Substitutions in a minibinder for ureidoglycolate hydrolase

The target is ureidoglycolate hydrolase: MIYTSSKSPPVRRRLARKDQRDKISMHEKSIKIQPLTQANFAPFGDVIEKDNHDFFPINQGLTERYHALSLAQVSGENVAVGMSIFHNLCATEIPFKIDMLERHPYGSQSFIPLQQQQFIIIVALPLDQTQPDEQQIFAFLSNGKQGITYHQGVWHHPLITLEANSDFLVVDRIGEGKNCDVHDLVESRWVVE

The starting binder has 63 residues: DLEEFIERQIRTAEILMEFFGVSYNNPFFREGLRIFFEYLFSISGYSEEDLERLMRELERKFG

Predicted starting complex, target first:
Amino acid sequence: MIYTSSKSPPVRRRLARKDQRDKISMHEKSIKIQPLTQANFAPFGDVIEKDNHDFFPINQGLTERYHALSLAQVSGENVAVGMSIFHNLCATEIPFKIDMLERHPYGSQSFIPLQQQQFIIIVALPLDQTQPDEQQIFAFLSNGKQGITYHQGVWHHPLITLEANSDFLVVDRIGEGKNCDVHDLVESRWVVE
Amino acid sequence: DLEEFIERQIRTAEILMEFFGVSYNNPFFREGLRIFFEYLFSISGYSEEDLERLMRELERKFG
């Protein structure tokens, strides 16, 4: 590494990252990725993690229970909370562009990484009962020890992963009816480091 | 501008109260909201004084 980092191979990698940033037009809007925390995710949902949470011992002290880190929400008749695996095939490179958000009006949706992988969370505050606020879109990077739950009806982008073949346990509504609203952004957003 | 930003966050708070099914007097909601707005104002380039102005408006309107 030190031998090759001076004048030859690192230049190509550094230029590639710089070139990607230089390709984002100054006319295009961008969202800077921030670390995921309970505080900055609070209006959007729960961060599922052990850090900074209380626990109590069970099983004669052999198990520490981090109790009720998130509660699933479902609405409607003949519904259940289900568990599915999302297998994301491809890694997304940073920077990348988004042009839509979605929401699930009848239930919460949890994503728990099964491989301790980091992933990108993109959410928006509401503008009104039917639309996201395109001026208040946020991007977060999980730390590898964190899952999330989107609260029912929260505007978010579909799963973005940084490694190929990335598996998540997904906990969400199983039931009849349309449960996915889509909002196309008036202007696309670049998501950048 | 700051005035428009504050009005936007007042509307956001109102929507979030409906979303969570709580009133502003719920202490967990109020604390969570303050912490998030501290973050939001910081990344938006507004001062702590600007944040306190928002918090006073929320207390007056919903407190």

The target's site combines a helical patch (A39, N40, A42, P43, F44), strand residues including F138 and F140, and loops carrying Q34, L125 to Q129, D133, Q135, Q136 and H151. The binder's first helix lies mainly along the loops, while its second faces the helical patch and strands. All structures and binding effects here are computed estimates that no experiment has checked. Each candidate is built from and compared with the reference, the best design so far, and every substitution is in the binder.

1. What does F5I do in the first helix? The candidate comes out behind in the prediction. Neither phenylalanine nor isoleucine holds a steady contact with the target here, and the binder's F36 even gains packing against the target's F138, so the contacts do not explain the result.

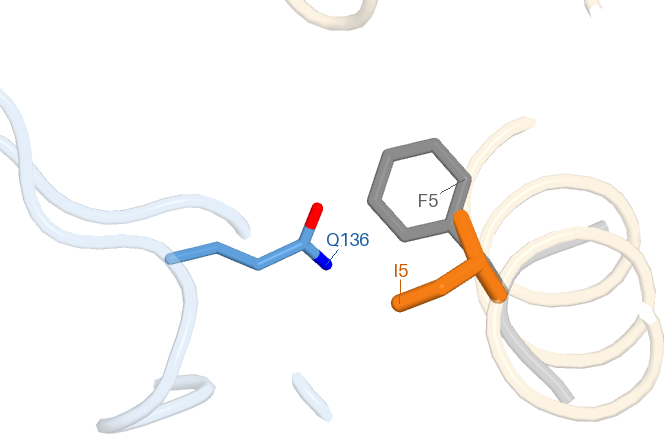
F5I near the target's Q136, with the old side chain gray, the new one orange and target residues blue. In every panel, a dashed line is a polar contact in that particular model; the description keeps to bonds found in a majority of the models.

2. How do L16N and L40F fare together? The predicted effect is strongly negative. The leucines rest against the target's P43 and F138, respectively, whereas the candidate cannot be placed with confidence. Polar asparagine may suit a nonpolar surface poorly, or phenylalanine may be too bulky, but the pair leaves this open.

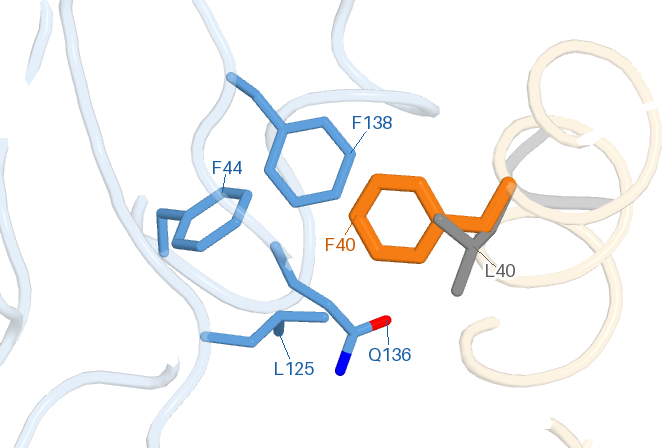
L40F overlaid on the earlier pose, with the target's F44, L125, Q136 and F138.

3. What follows from R8F with Q9E? The pair is predicted to diminish binding. R8 forms a salt bridge to the target's D133 and a hydrogen bond to Q135, while the binder's Q9 hydrogen-bonds to Q136. The replacements make none of these bonds, and the binder shifts. Losing this polar network plausibly outweighs the packing F8 retains on the target's Q136.

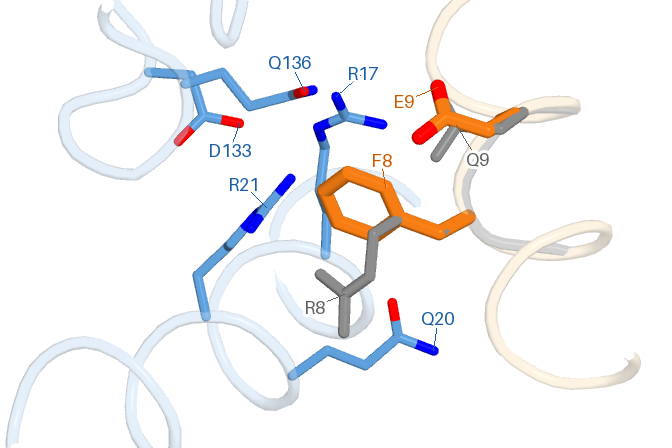
R8F and Q9E, with the old binder overlaid on the new pose, near the target's R17, Q20, R21, D133 and Q136.

4. What about Y39F in the second helix? It comes out far ahead in the prediction and becomes the reference. Tyrosine lies against the target's N40 and F140, and phenylalanine keeps those contacts while adding Q34 and F138. The binder's F36 also reaches F138. Removing a hydroxyl with no evident hydrogen-bond partner probably lets the ring settle better among the target's aromatic side chains.

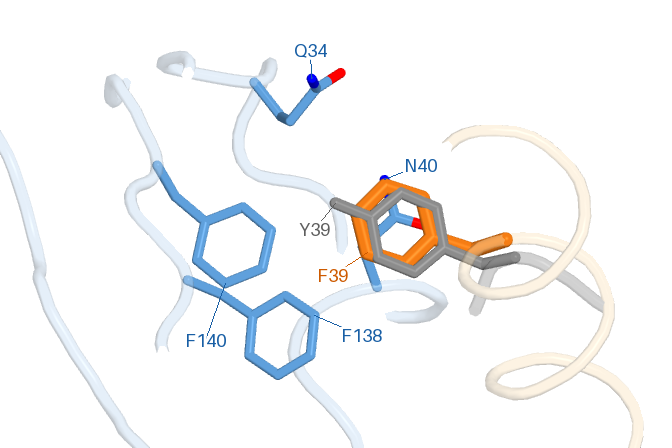
Y39F with the target's Q34, N40, F138 and F140.

5. What happens with F36M and F39G? Together they are predicted to diminish binding sharply. F36 spans the target's N40, P43, F44, L125 and F138, but methionine meets only A42 and P43. Glycine has no side chain to cover the target's F138 and F140, and the binder moves. Losing both rings likely empties the hydrophobic center, though their shares cannot be separated.

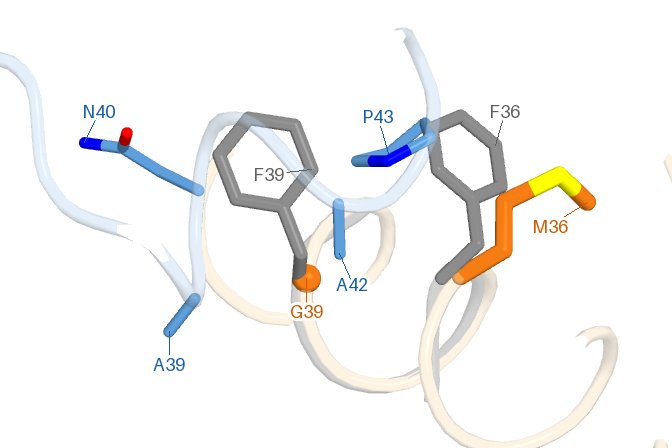
F36M and F39G, with the old binder overlaid on the new pose, near the target's A39, N40, A42 and P43.

6. What does F36D do by itself? The candidate falls far behind in the prediction. The ring's broad packing gives way to a model with no reliable placement. A short, charged aspartate probably pays heavily to shed water beside the target's F44, L125 and F138.

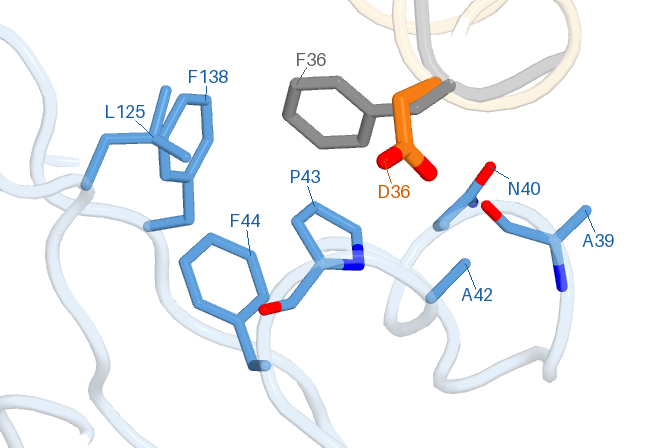
F36D overlaid on the earlier pose, near the target's P43, F44, L125 and F138.

7. How does R8P combined with F20Q compare? The predicted effect is large and negative. Proline loses arginine's bonds to the target's D133 and Q135 and may also distort the helix. Glutamine finds no lasting contact where F20 rests on the target's P43 and H151. Either substitution could contribute.

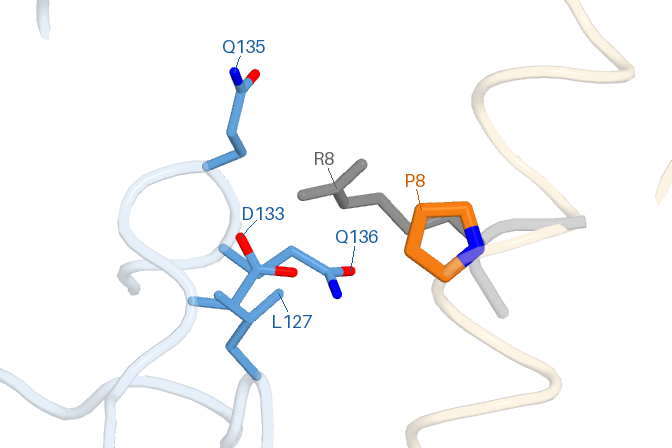
R8P with the target's L127, D133, Q135 and Q136.

8. Where do F36I and L40T leave the design? It ends up far behind in the prediction. In a shifted pose, isoleucine still touches the target's F44, L125 and F138 but misses N40 and P43. Threonine trades leucine's packing on the target's F138 for a hydrogen bond to Q136. That bond apparently cannot make up for the reduced nonpolar coverage.

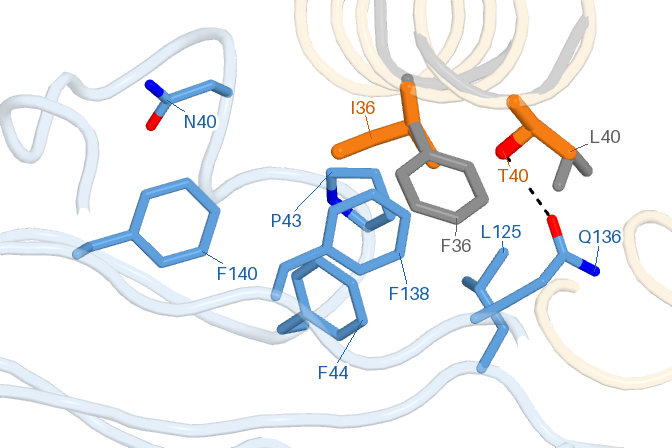
F36I and L40T, with the old binder overlaid on the new pose, near the target's P43, F44, L125, Q136 and F138.

9. What is the effect of L16V? It is predicted to diminish binding. In the current reference, leucine touches the target's L125 and P126, while the shorter valine reaches only P126. Side-chain length seems to matter here even when nonpolar character is kept.

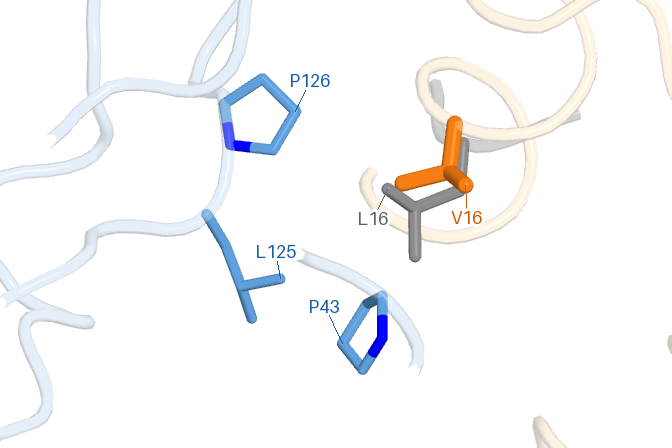
L16V with the target's P43, L125 and P126.

10. And L16Q together with F39L? The predicted effect is heavily negative, and the binder's position becomes uncertain. Glutamine brings an amide to the nonpolar spot by the target's L125 and P126, while leucine removes the ring lying against F138 and F140. Both are plausible causes.

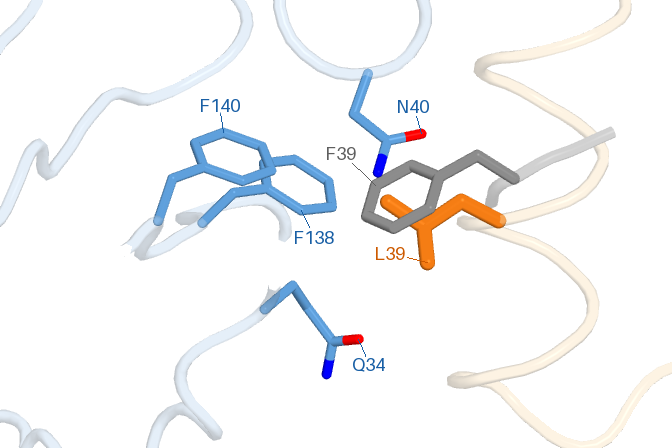
F39L with the target's Q34, N40, F138 and F140.

11. How does T12D fare? It is predicted to diminish binding greatly. Threonine packs against the target's L125 and, in this reference, hydrogen-bonds to Q136. Aspartate instead puts a negative charge near the target's D133, and the binder's R8 loses its salt bridge to that residue. Repulsion probably compounds the lost contacts.

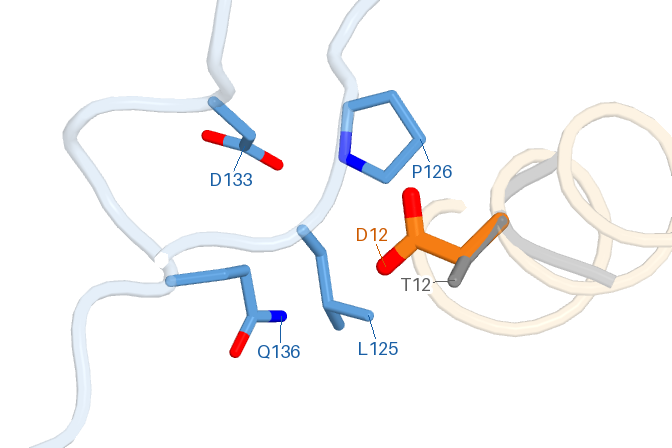
T12D with the target's L125, P126, D133 and Q136.

12. What comes of I43T in the second helix? This candidate comes out behind in the prediction. Isoleucine rests on the target's F138, whereas threonine merely grazes Q34. The smaller, more polar side chain likely leaves part of that ring uncovered.

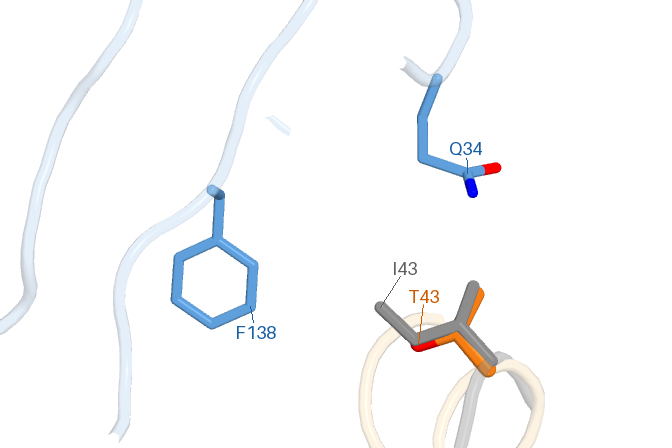
I43T with the target's Q34 and F138.

13. What does T12S change? The predicted effect is negative. Serine keeps a hydroxyl but only brushes the target's L125, P126 and Q136, without threonine's hydrogen bond. The binder's F39 also loses contact with the target's F138. Threonine's methyl group may both supply packing and orient the hydroxyl.

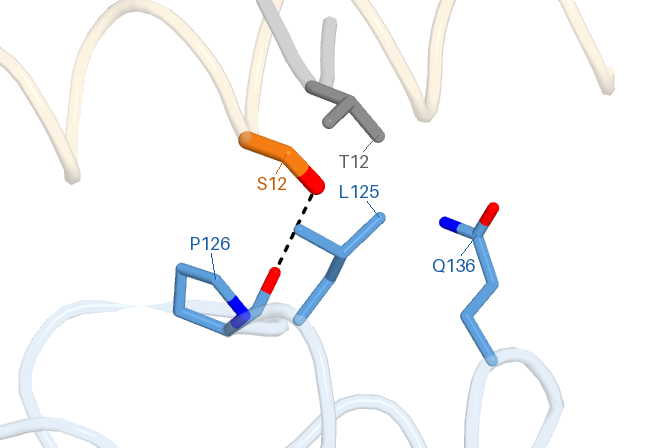
T12S with the target's L125, P126 and Q136.

14. How does L40I compare? Predicted binding is essentially unchanged, and the reference stays. Both side chains lie against the target's F138, which suggests that the different branching matters little when size and nonpolar character are preserved.

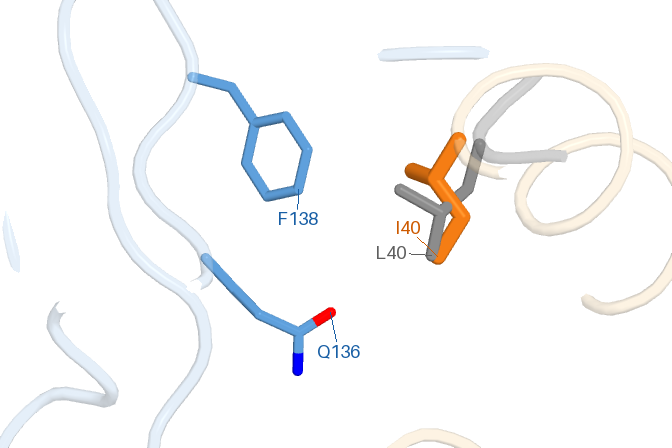
L40I with the target's Q136 and F138.

15. What about F36K? It comes out far behind in the prediction. Phenylalanine's packing on the target's P43, F44 and L125 is replaced by no dependable binding arrangement. Since aspartate does likewise, this nonpolar patch appears to disfavor either charge.

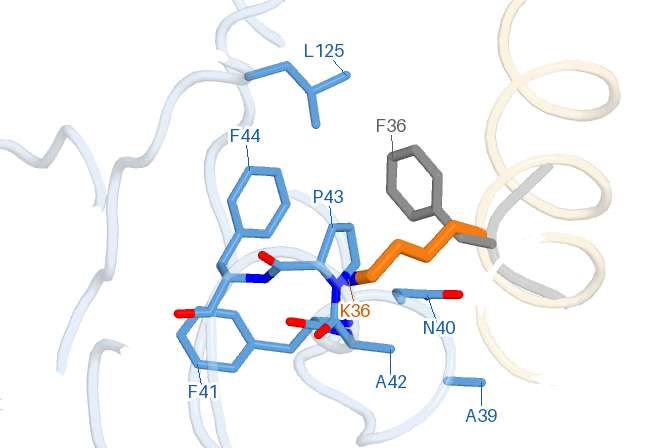
F36K overlaid on the earlier pose, near the target's P43, F44 and L125.

16. What do F19Q and F20R do together? They are predicted to boost binding, and both enter the reference. F19 lies against the target's G153 and V154, while glutamine touches P126 and hydrogen-bonds to Q129. Arginine gives up F20's contact with the target's P43 but keeps the packing on H151 and adds a hydrogen bond to it. This edge of the site seems to suit polar side chains that find partners, although neither substitution can be credited alone.

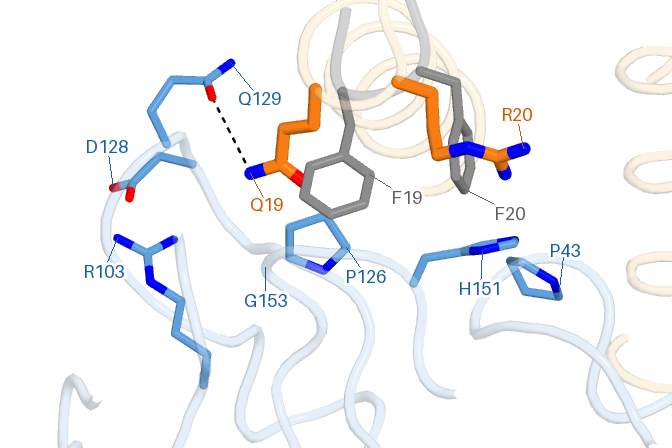
F19Q and F20R near the target's P43, P126, Q129, H151 and G153.

17. Where does I35A land? It comes out ahead in the prediction and is carried forward. Alanine touches the target's A39 just as isoleucine does. Elsewhere, the binder's L16 gains contact with the target's P43, while the binder's I15 loses L127. The smaller side chain may let the helices seat better, but the contacts give no firm explanation.

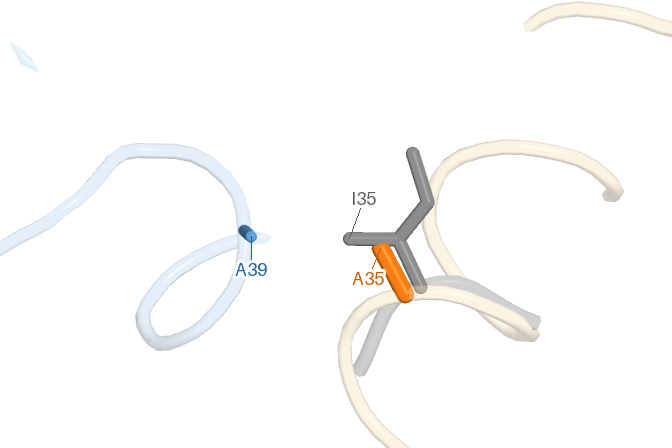
I35A with the target's A39.

18. How do R8E and L40M fare? Their combined predicted effect is negative. Glutamate replaces the salt bridge to the target's D133 with a nearby like charge and loses the hydrogen bond to Q135. Methionine maintains leucine's packing on the target's F138, so charge reversal is the likelier cause, though it is not tested alone.

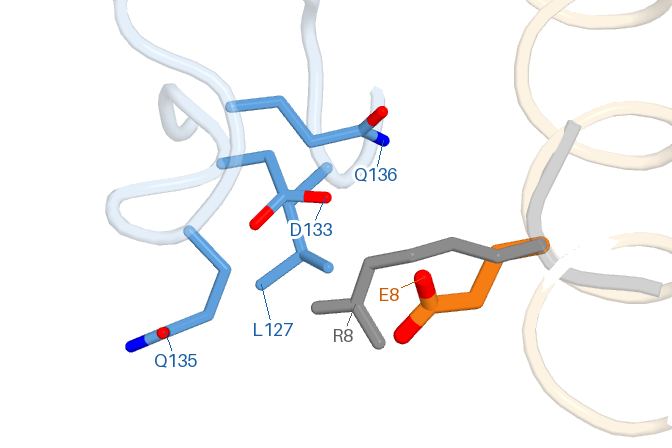
R8E with the target's L127, D133, Q135 and Q136.

The best design overall is candidate 17, which carries F19Q, F20R, I35A and Y39F. It has a confidently modeled interface and is far ahead of the start in the prediction.

Its sequence is: DLEEFIERQIRTAEILMEQRGVSYNNPFFREGLRAFFEFLFSISGYSEEDLERLMRELERKFG

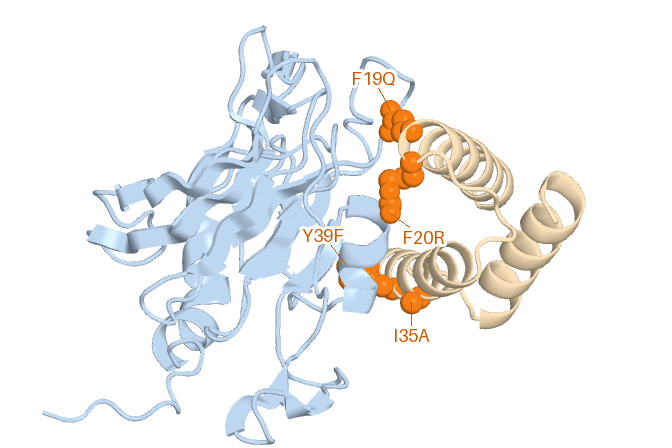
The final complex, with the target pale blue, the binder pale orange and side chains that differ from the start as orange spheres.

For this target, the predictions favor a hydrophobic center. Phenylalanines at binder positions 36 and 39 cover the target's P43, F44, L125, F138 and F140. Leucine or isoleucine at 40 and isoleucine at 43 add packing on the target's F138. Leucine at 16 supplies reach toward the target's P43 and P126, and a small alanine suits position 35.

Around that center, the predictions favor matched polar groups. The binder's R8 pairs with the target's D133 and Q135, Q9 with Q136, and E18 with Q129, while T12 packs against the target's L125. The binder's Q19 and R20, favored as a pair, hydrogen-bond to the target's Q129 and H151. The models argue against charge at binder position 36, a tyrosine hydroxyl at 39, acidic side chains near the target's D133, and smaller replacements at binder positions 12, 16 and 43.